What a Nanobody Needs to Grip an Ilumatobacter DUF971 Protein

The target is a DUF971 family protein from Ilumatobacter, and the binder is a nanobody, numbered sequentially from its first residue.

Target sequence: MSAGDVVGIEVERDSHMAVTFDDDVTVRYGVGELRLACPCATCVGRRNAGESVSPAVERGELVSITDAALAGAFGINLDWSDGHRTGIYAWTYLREAFDTGRLGTAA

Starting nanobody sequence: QVQLVESGGGLVQAGGSLRLSCAASGFISSNGIMAWYRQAPGKEREWVAAIRLGSGITRYADSVKGRFTISRDNAKNTVYLQMNSLKPEDTAVYYCNVFNNDEDGLAEGYWGQGTQVTVSA

This is the structural model for those sequences.
């Protein structure tokens, strides 16, 4: 299953975001893994260059979601406690990451 | 700020019906999701049904398909869960949830305090 509607979203700012997809699969995405996997152009560029996306998370420091905004029907923008605020996480990106074992755990 | 108030829970015999209501106050954007969840004692909260506020598309957990219907009264900012053919395993506290952008464009999730549904054999 590639793209599907999201039918439930729960944000626990200091812990995880849980997403329920329209095939009744719920995935929990940890805040640290979400921050490191930020899909914005800056973070993609840093990963491609072998640079740290978030030195704080890589040192084991707590990061939290400070704000969120739905981006139409296709995804969610997350703002982070380290000041990063440019990531829009498409639901298809999150689902593919789960399906391939890169992000998230079944709830 | 959104507040959600559930009502309509109660005690019913197996095979019976109940209609839950979730009245929302405050701003609700057109791209949000309203959903019902339930939690039985000692179990994790589970998703039951959802309605997309913009499209009106509805979805249901497999365990309730064909028995439960989610609907929305746009004029009253209220979401309903019609529960038919109730079974003892439907016994739970039912929670209304909304996740939507507020007036400033910032998304928030809001939960009601829940309404108890008890289905006796």
């Amino acid at each position: 299953m590639s793209a599907g509607d999201v039918v439930g979203i729960e944000v626990e700012r200091d812990s995880h975001m849980a997403v329920t997809f329209d095939d009744d699969v719920t995935v929990r995405y940890g805040v640290g893994e979400l921050r490191l996997a930020c899909p914005c152009a800056t973070c993609v560029g840093r990963r491609n260059a072998g640079e740290s996306v978030s030195p704080a998370v890589e040192r084991g420091e707590l990061v939290s979601i400070t704000d969120a905004a739905l981006a139409g029907a296709f995804g969610i923008n997350l703002d982070w406690s380290d000041g990063h605020r440019t990531g829009i996480y498409a639901w298809t990106y999150l689902r593919e990451a789960f399906d391939t074992g890169r992000l998230g755990t079944a709830a | 700020q959104v507040q959600l108030v559930e009502s309509g829970g109660g005690l019913v015999q197996a095979g019976g019906s109940l209609r839950l209501s979730c009245a929302a106050s405050g701003f609700i954007s057109s791209n949000g999701i309203m959903a019902w969840y339930r939690q039985a004692p000692g179990k994790e909260r589970e998703w039951v049904a959802a309605i997309r506020l913009g499209s009106g598309i509805t979805r249901y957990a497999d365990s309730v398909k064909g028995r439960f219907t989610i609907s929305r009264d746009n004029a009253k900012n209220t979401v309903y869960l019609q529960m038919n053919s109730l079974k003892p395993e439907d016994t739970a506290v039912y929670y209304c949830n909304v996740f939507n952008n507020d007036e400033d464009g910032l998304a928030e999730g809001y939960w009601g305090q829940g309404t108890q549904v008890t289905v006796s054999a």

Every structure here is a model, and every outcome comes from comparing a structure prediction model's interface scores between designs; nothing was measured in a laboratory.

1. The first round made two neighboring substitutions in CDR3, N100->W and N101->M. In the template, N100 only grazed the target's L70, while N101 packed against L70 and used its side chain to hydrogen-bond that residue's backbone. The double variant was computed to be far less favorable, so the template stayed as it was. The model gave no trustworthy placement for either new side chain. Methionine cannot replace asparagine's side-chain hydrogen bond, which may have contributed, but the bulky W100 arrived at the same time and the two effects cannot be separated.

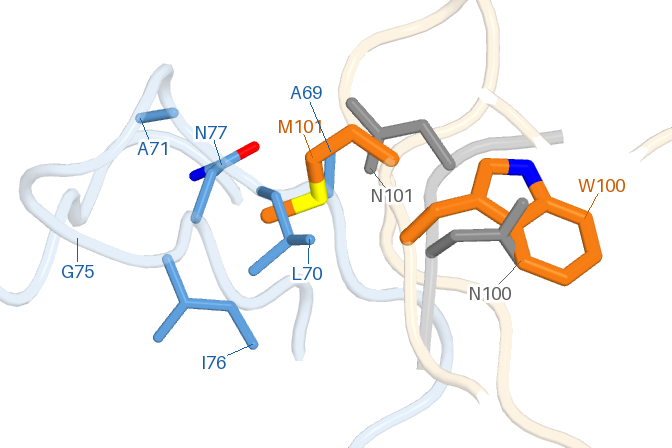
N100->W and N101->M laid onto the template's pose, with the old side chains in gray, the new ones in orange, and target residues A69, L70, A71, G75, I76 and N77 in blue. The close-ups each come from a single predicted structure, whose polar contacts are dashed; a bond that most other predictions lack is treated as absent in the text.

2. The next round paired I33->S in CDR1 with F99->M in CDR3. I33 lay against the target's V6, V7 and I9, and F99 covered a greasy patch formed by I9, V11, L70 and I76. By the model, this pair was much less likely to bind, and neither substitution was kept. The new contacts could not be placed with confidence. Serine is small and polar, a poor match for three aliphatic neighbors, and methionine lacks the aromatic ring of F99. Either loss could have hurt; the round does not say which mattered more.

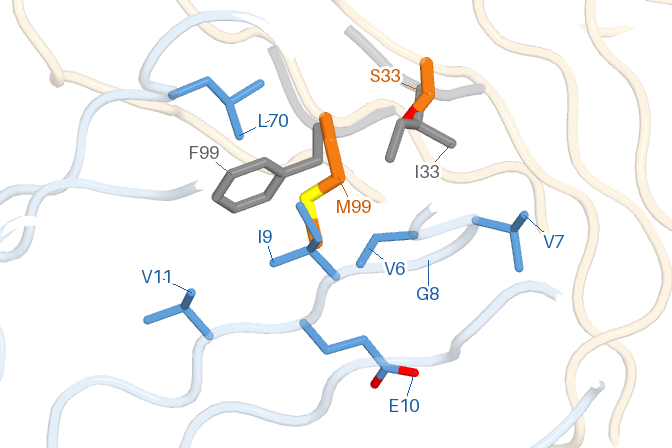
I33->S and F99->M laid onto the template's pose, with target residues V6, V7, G8, I9, E10, V11 and L70.

3. Here I33->T was combined with N101->S. The template's I33 again supplied the contact with V6, V7 and I9 of the target, and N101 supplied both packing on L70 and the side-chain hydrogen bond to its backbone. The pair was predicted to bind much worse, leaving the template unchanged. No reliable pose emerged for T33 or S101. Threonine is branched like isoleucine but smaller and more polar, so weaker greasy contact is a plausible part of the problem. The shorter serine at 101 may also have played a part.

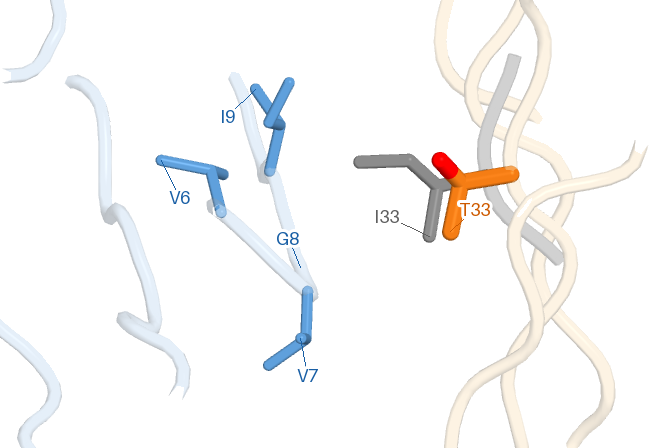
I33->T laid onto the template's pose, with target residues V6, V7, G8 and I9.

4. Both substitutions in this round fell in CDR3: F99->Y and L106->H. F99 packed on the target's I9, V11, L70 and I76, while L106 rested against D67, an acidic residue. The pair was computed to be more favorable, and both changes were carried into a new template. Y99 kept all four of its predecessor's contacts. H106 still packed on D67 and now hydrogen-bonded to it as well. A polar side chain probably suits an acidic neighbor better than leucine does, though the gain belongs to the pair, not to histidine alone.

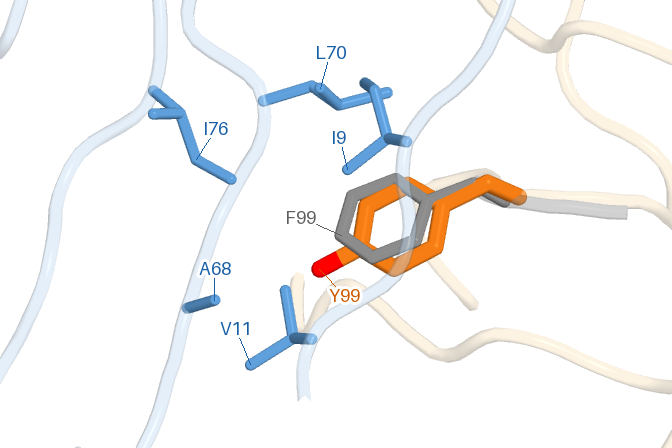
F99->Y, with target residues I9, V11, A68, L70 and I76.

5. I33->T returned, this time on the new template and alongside I57->L in CDR2. I33 still packed on V6, V7 and I9 of the target; I57 had no steady contact with it. The model judged the pair far less likely to bind, and the template was retained. Neither new residue had a dependable placement. Because I57 was not a regular contact, the smaller, more polar threonine is the likelier source of trouble, but an indirect effect of L57 on the loop cannot be excluded.

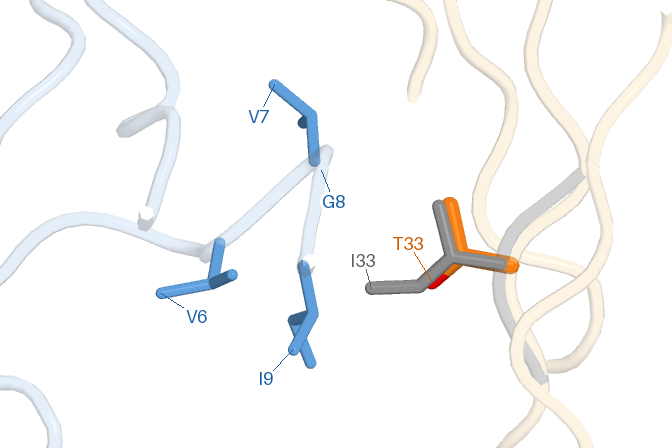
I33->T laid onto the template's pose, with target residues V6, V7, G8 and I9.

6. This round changed R52->Y in CDR2 and N101->R in CDR3. The side chain of R52 hydrogen-bonded to the backbone of the target's V6, and N101 did the same at L70 while also packing there. Together the substitutions were predicted to bind much worse, so neither was adopted. The model offered no pose firm enough to describe new contacts. Arginine is much larger than asparagine and carries a charge, which may fit poorly beside L70. Loss of the basic residue at 52 is another possible cause.

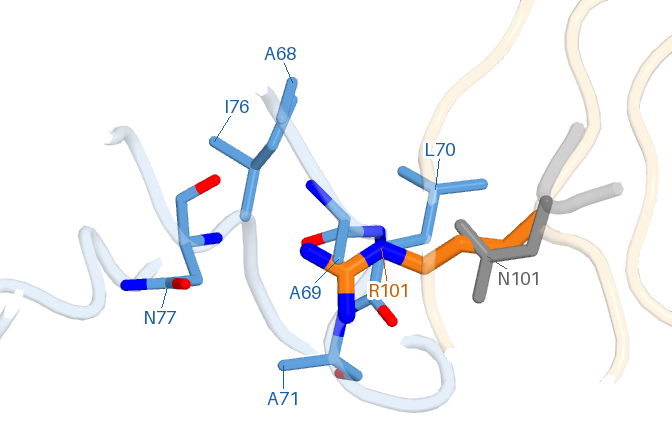
N101->R laid onto the template's pose, with target residues A68, A69, L70, A71, I76 and N77.

7. N31->L in CDR1 was tried with R52->K in CDR2. N31 made only light contact with the target's L70 and G72; R52 hydrogen-bonded through its side chain to the backbone of V6. This combination was computed to be more favorable, and both substitutions joined the template. L31 now packed properly on L70 and G72, while K52 exchanged the V6 hydrogen bond for a salt bridge with D5. Greasy contact at one site and paired opposite charges at the other both make chemical sense, but their separate contributions were not tested.

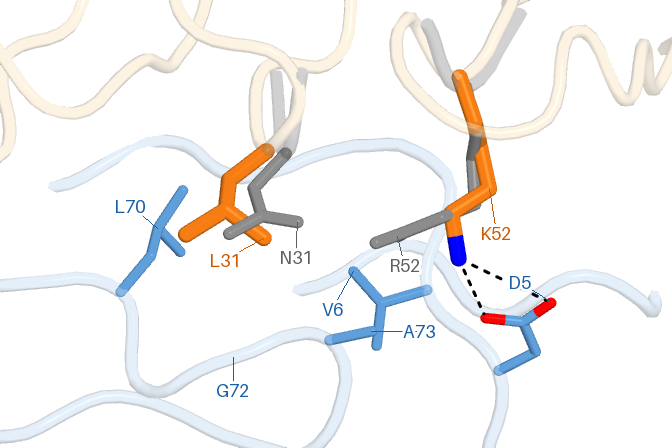
N31->L and R52->K, with target residues D5, V6, L70, G72 and A73.

8. R59->F in CDR2 came together with N101->E in CDR3. R59 packed on the target's V7 and D22 and formed a salt bridge with D22. N101 held L70 by packing and by a side-chain hydrogen bond to its backbone. The model rated the pair much less likely to bind, and the template did not change. No new contacts could be assigned with confidence. Phenylalanine has no charge with which to answer D22, so a lost salt bridge is a reasonable suspect, with the newly acidic residue at 101 as another.

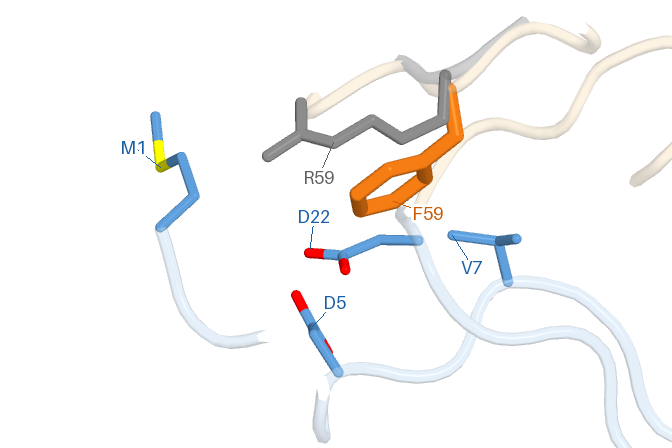
R59->F laid onto the template's pose, with target residues M1, D5, V7 and D22.

9. In this round L31->N restored the starting residue in CDR1, and A107->S altered CDR3. L31 packed on L70 and G72 of the target. A107 packed on A68 and A69 and shared a backbone-to-backbone hydrogen bond with A68. The outcome was a large predicted loss, so L31 and A107 stayed. N31 fell back to light contact. S107 kept the backbone bond and added one from its side chain to the backbone of A68, but no longer packed on A68, and the whole pose shifted. The extra hydrogen bond evidently did not compensate for the pair's other effects.

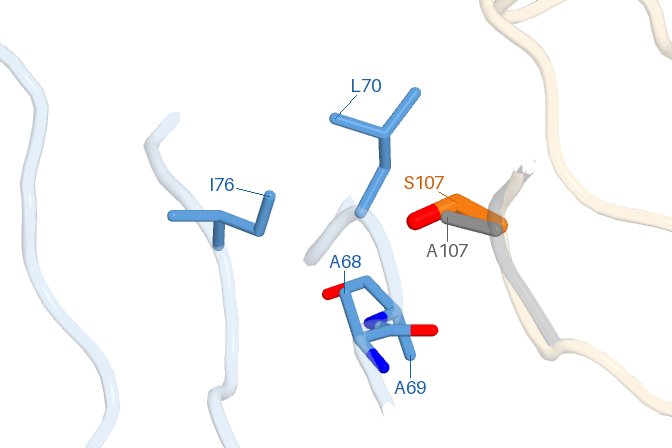
A107->S, with target residues A68, A69, L70 and I76.

10. K52->V in CDR2 was joined by another trial of N101->R in CDR3. K52 formed the salt bridge with the target's D5, and N101 kept its packing and side-chain hydrogen bond at L70. The pair was computed to be far less favorable, and the template was kept. Neither replacement could be placed reliably. Valine is uncharged and cannot pair with D5, which offers one likely reason; the large, charged arginine at 101 offers another.

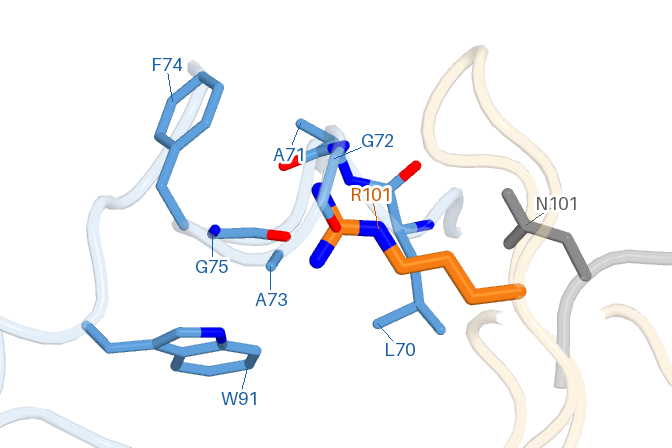
N101->R laid onto the template's pose, with target residues L70, A71, G72, A73, F74, G75 and W91.

11. Two greasy contact residues changed here: I33->L in CDR1 and Y99->W in CDR3. I33 packed on the target's V6, V7 and I9, and Y99 on I9, V11, L70 and I76. Despite the conservative look of the swaps, the pair was predicted to bind much worse and was set aside. L33 touched V7 and G8 but lost V6 and I9. W99 gained a side-chain hydrogen bond to the backbone of I9, yet lost L70 and I76, and L31 also lost its packing on L70. Tryptophan's larger size may have disturbed the fit, though leucine's different shape could have contributed.

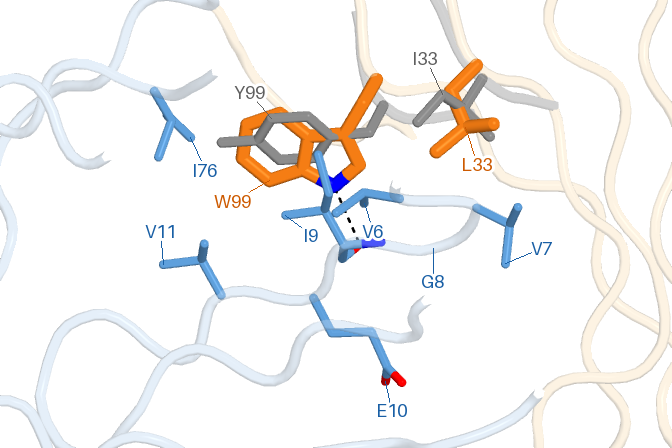
Y99->W and I33->L, with target residues V6, V7, G8, I9, E10, V11 and I76.

12. H106->N and E108->Y both altered the far end of CDR3. H106 packed on and hydrogen-bonded to the target's D67, while E108 formed a salt bridge with R13. By the model, the double variant was much less likely to bind, so both original residues remained. N106 still packed on D67 but without the hydrogen bond. Y108 gave up the R13 salt bridge for slight contact with D67, and L31 lost its packing on L70. Removing the negative charge opposite R13 is a likely cost, but not one this pair isolates.

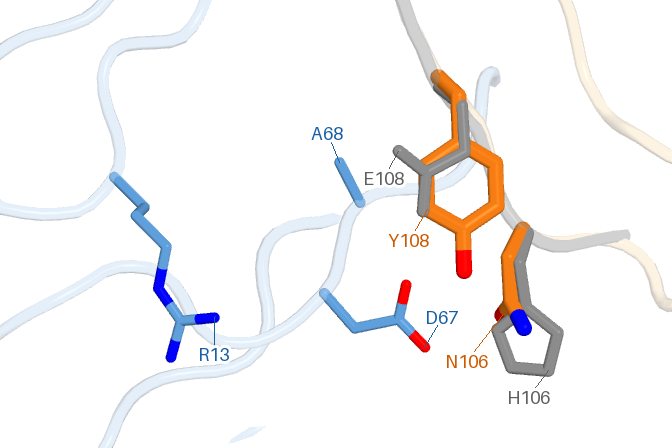
H106->N and E108->Y, with target residues R13, D67 and A68.

13. This round trimmed two side chains, R59->S in CDR2 and Y99->A in CDR3. R59 packed on V7 and D22 of the target and bridged to D22 by charge; Y99 spanned I9, V11, L70 and I76. The result was computed to be far less favorable, and the template stood. The model could not position either new residue dependably. Serine lacks arginine's charge, and alanine leaves little side chain to cover the greasy patch, so both substitutions plausibly contributed.

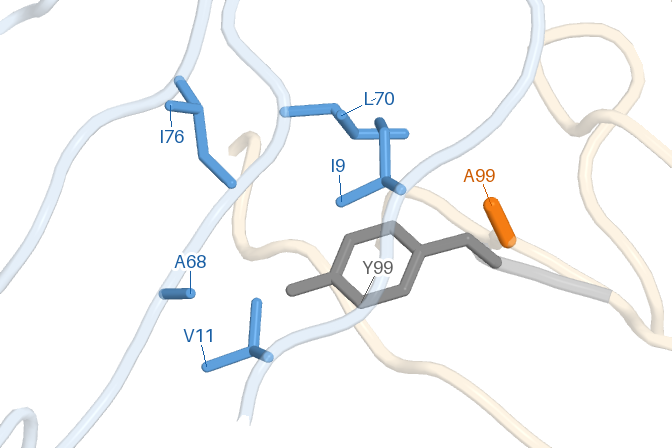
Y99->A laid onto the template's pose, with target residues I9, V11, A68, L70 and I76.

14. L31->D in CDR1 was combined with A50->I in CDR2. L31 packed on the target's L70 and G72, and A50 packed on V7. The pair was predicted to bind much worse, so it went no further. D31 made only slight contact with L70 and G72, whereas I50 still packed on V7. Elsewhere, Y37 and R45 lost their contacts with E10, and W47 lost its side-chain hydrogen bond to the backbone of V7. A charged aspartate is a poor partner for L70, but the wider losses could also reflect the bulkier residue at 50.

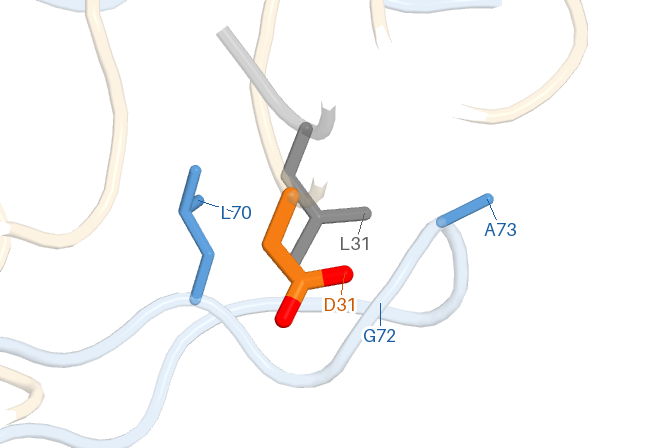
L31->D, with target residues L70, G72 and A73.

15. The substitutions here were I33->G in CDR1 and E108->I in CDR3. I33 contacted V6, V7 and I9 of the target, and E108 held R13 through a salt bridge. The model considered the variant far less likely to bind, and neither change was retained. No credible new contacts were available. Glycine has no side chain to pack against the valines and isoleucine, while isoleucine at 108 cannot pair with a positive charge. Both are sensible explanations, but they remain entangled.

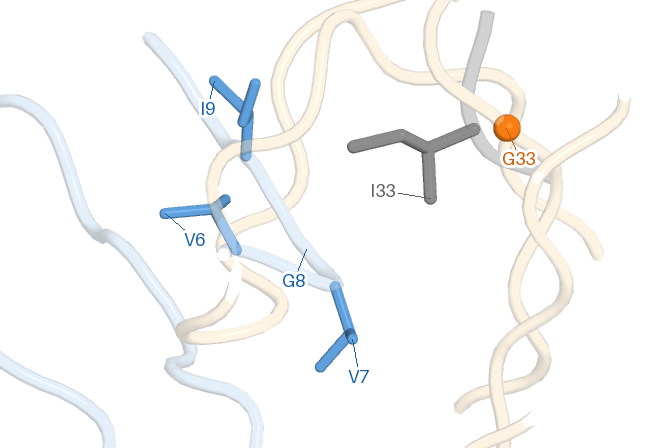
I33->G laid onto the template's pose, with target residues V6, V7, G8 and I9.

16. A50->L in CDR2 accompanied Y99->V in CDR3. A50 packed on the target's V7, and Y99 on I9, V11, L70 and I76. Together they were computed to be much less favorable, leaving the template intact. Neither side chain settled into a convincing position. Valine is greasy but smaller than tyrosine and has no ring, so it may cover too little of the patch. The added bulk of L50 could also have interfered.

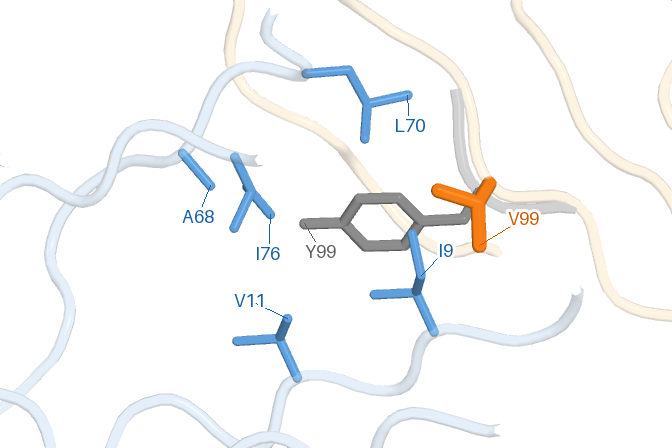
Y99->V laid onto the template's pose, with target residues I9, V11, A68, L70 and I76.

17. H106->L brought back the starting residue in CDR3, next to A107->V. H106 packed on and hydrogen-bonded to the target's D67; A107 packed on A68 and A69 and joined A68 through a backbone-to-backbone hydrogen bond. The pair was predicted to bind much worse, so the template kept H106 and A107. The replacements had no trustworthy pose. Leucine cannot form the histidine's side-chain hydrogen bond, and valine adds bulk where alanine fitted closely; either could matter.

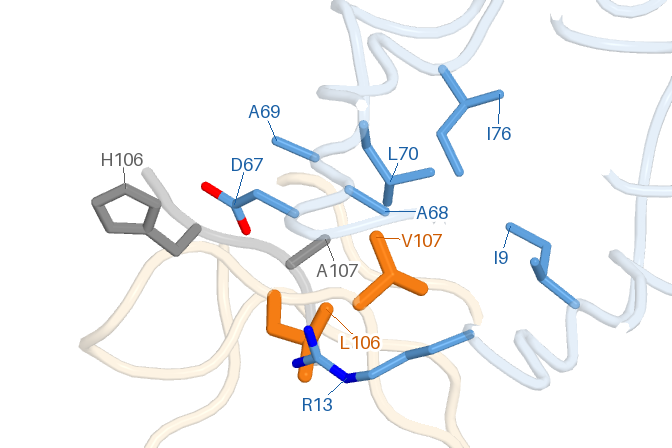
A107->V and H106->L, with target residues I9, R13, D67, A68, A69, L70 and I76.

18. I33->L in CDR1 was tested again, now with N101->G in CDR3. I33 packed on the target's V6, V7 and I9, and N101 packed on L70 and hydrogen-bonded to its backbone. The pair was far less likely to bind, by the model, and was not carried forward. L33 kept V7 and I9 but lost V6; G101 only skimmed A69 and L70. New contacts included a Y37 side-chain hydrogen bond to the backbone of I9, but L31, Y37 and W47 lost packing on L70, E10 and D24, respectively. Glycine's missing side chain explains the lost hydrogen bond at 101, though not necessarily the full decline.

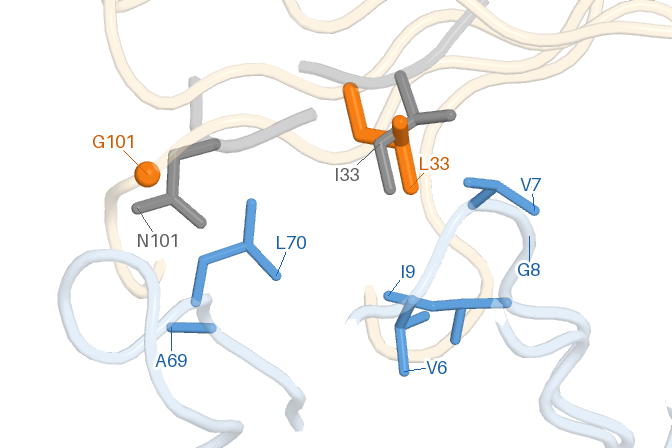
I33->L and N101->G, with target residues V6, V7, G8, I9, A69 and L70.

19. L31->N was paired with A107->V. L31 packed on L70 and G72 of the target, while A107 packed on A68 and A69 and kept its backbone-to-backbone hydrogen bond with A68. This pair was computed to be far less favorable, and the template remained unchanged. Neither new residue was placed with confidence. Asparagine is more polar than leucine beside L70, and valine is bulkier than alanine beside A68 and A69, so both offer possible reasons without revealing their shares.

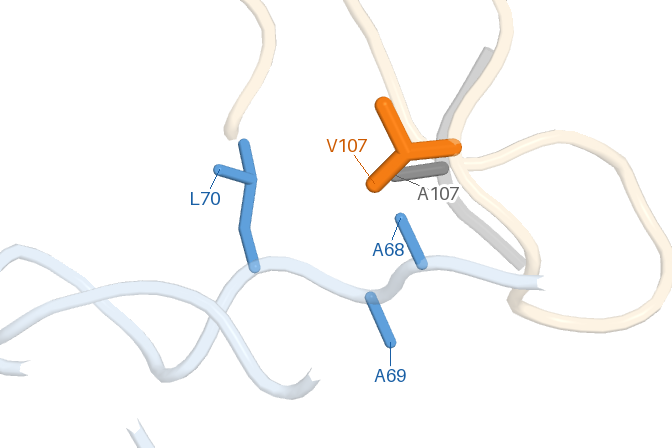
A107->V, with target residues A68, A69 and L70.

The best design overall was the template formed in round 7. It carries N31->L, R52->K, F99->Y and L106->H, and is predicted to bind much better than the starting nanobody, with moderate confidence in its modelled interface.

Final nanobody sequence: QVQLVESGGGLVQAGGSLRLSCAASGFISSLGIMAWYRQAPGKEREWVAAIKLGSGITRYADSVKGRFTISRDNAKNTVYLQMNSLKPEDTAVYYCNVYNNDEDGHAEGYWGQGTQVTVSA

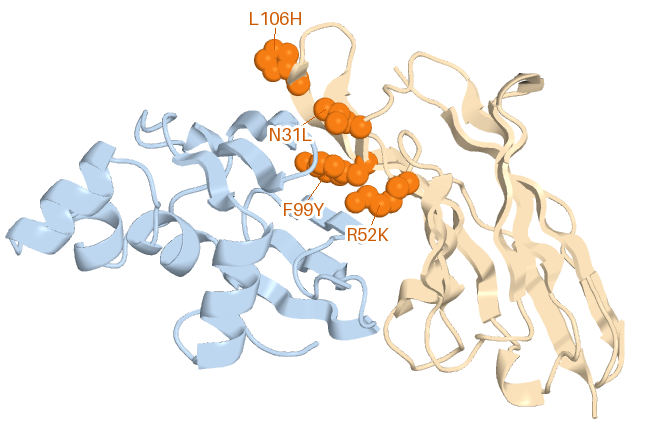
The whole final complex, with the target in pale blue, the nanobody in pale orange, and the side chains that differ from the start shown as orange spheres.

What this target wants from a binder, as far as the predictions go, is greasy contact framed by well-matched charges. They favor isoleucine at 33, against the target's V6, V7 and I9; serine, threonine, glycine and leucine all appeared in losing pairs. At 99, they favor an aromatic residue of moderate size over I9, V11, L70 and I76. Tyrosine appeared in the winning pair, while methionine, alanine, valine and the larger tryptophan came with losses. Leucine at 31 adds greasy contact with L70 and G72.

Around that core, charge and polarity should answer the target. Lysine at 52 can pair with D5, arginine at 59 with D22, and glutamate at 108 with R13; uncharged replacements at these positions accompanied losses. Histidine at 106 suits D67. Asparagine at 101 both packs on L70 and hydrogen-bonds to its backbone, and none of the five alternatives tried there was in a favorable pair. Small alanines at 50 and 107 also look worth keeping, since larger residues at either site came with large predicted declines.

The predictions therefore advise against polar or undersized residues over the greasy patches, extra bulk at the alanines, and removal of charges that already have partners. Because every round changed two residues at once, these are preferences for testing singly, not proven rules for each position.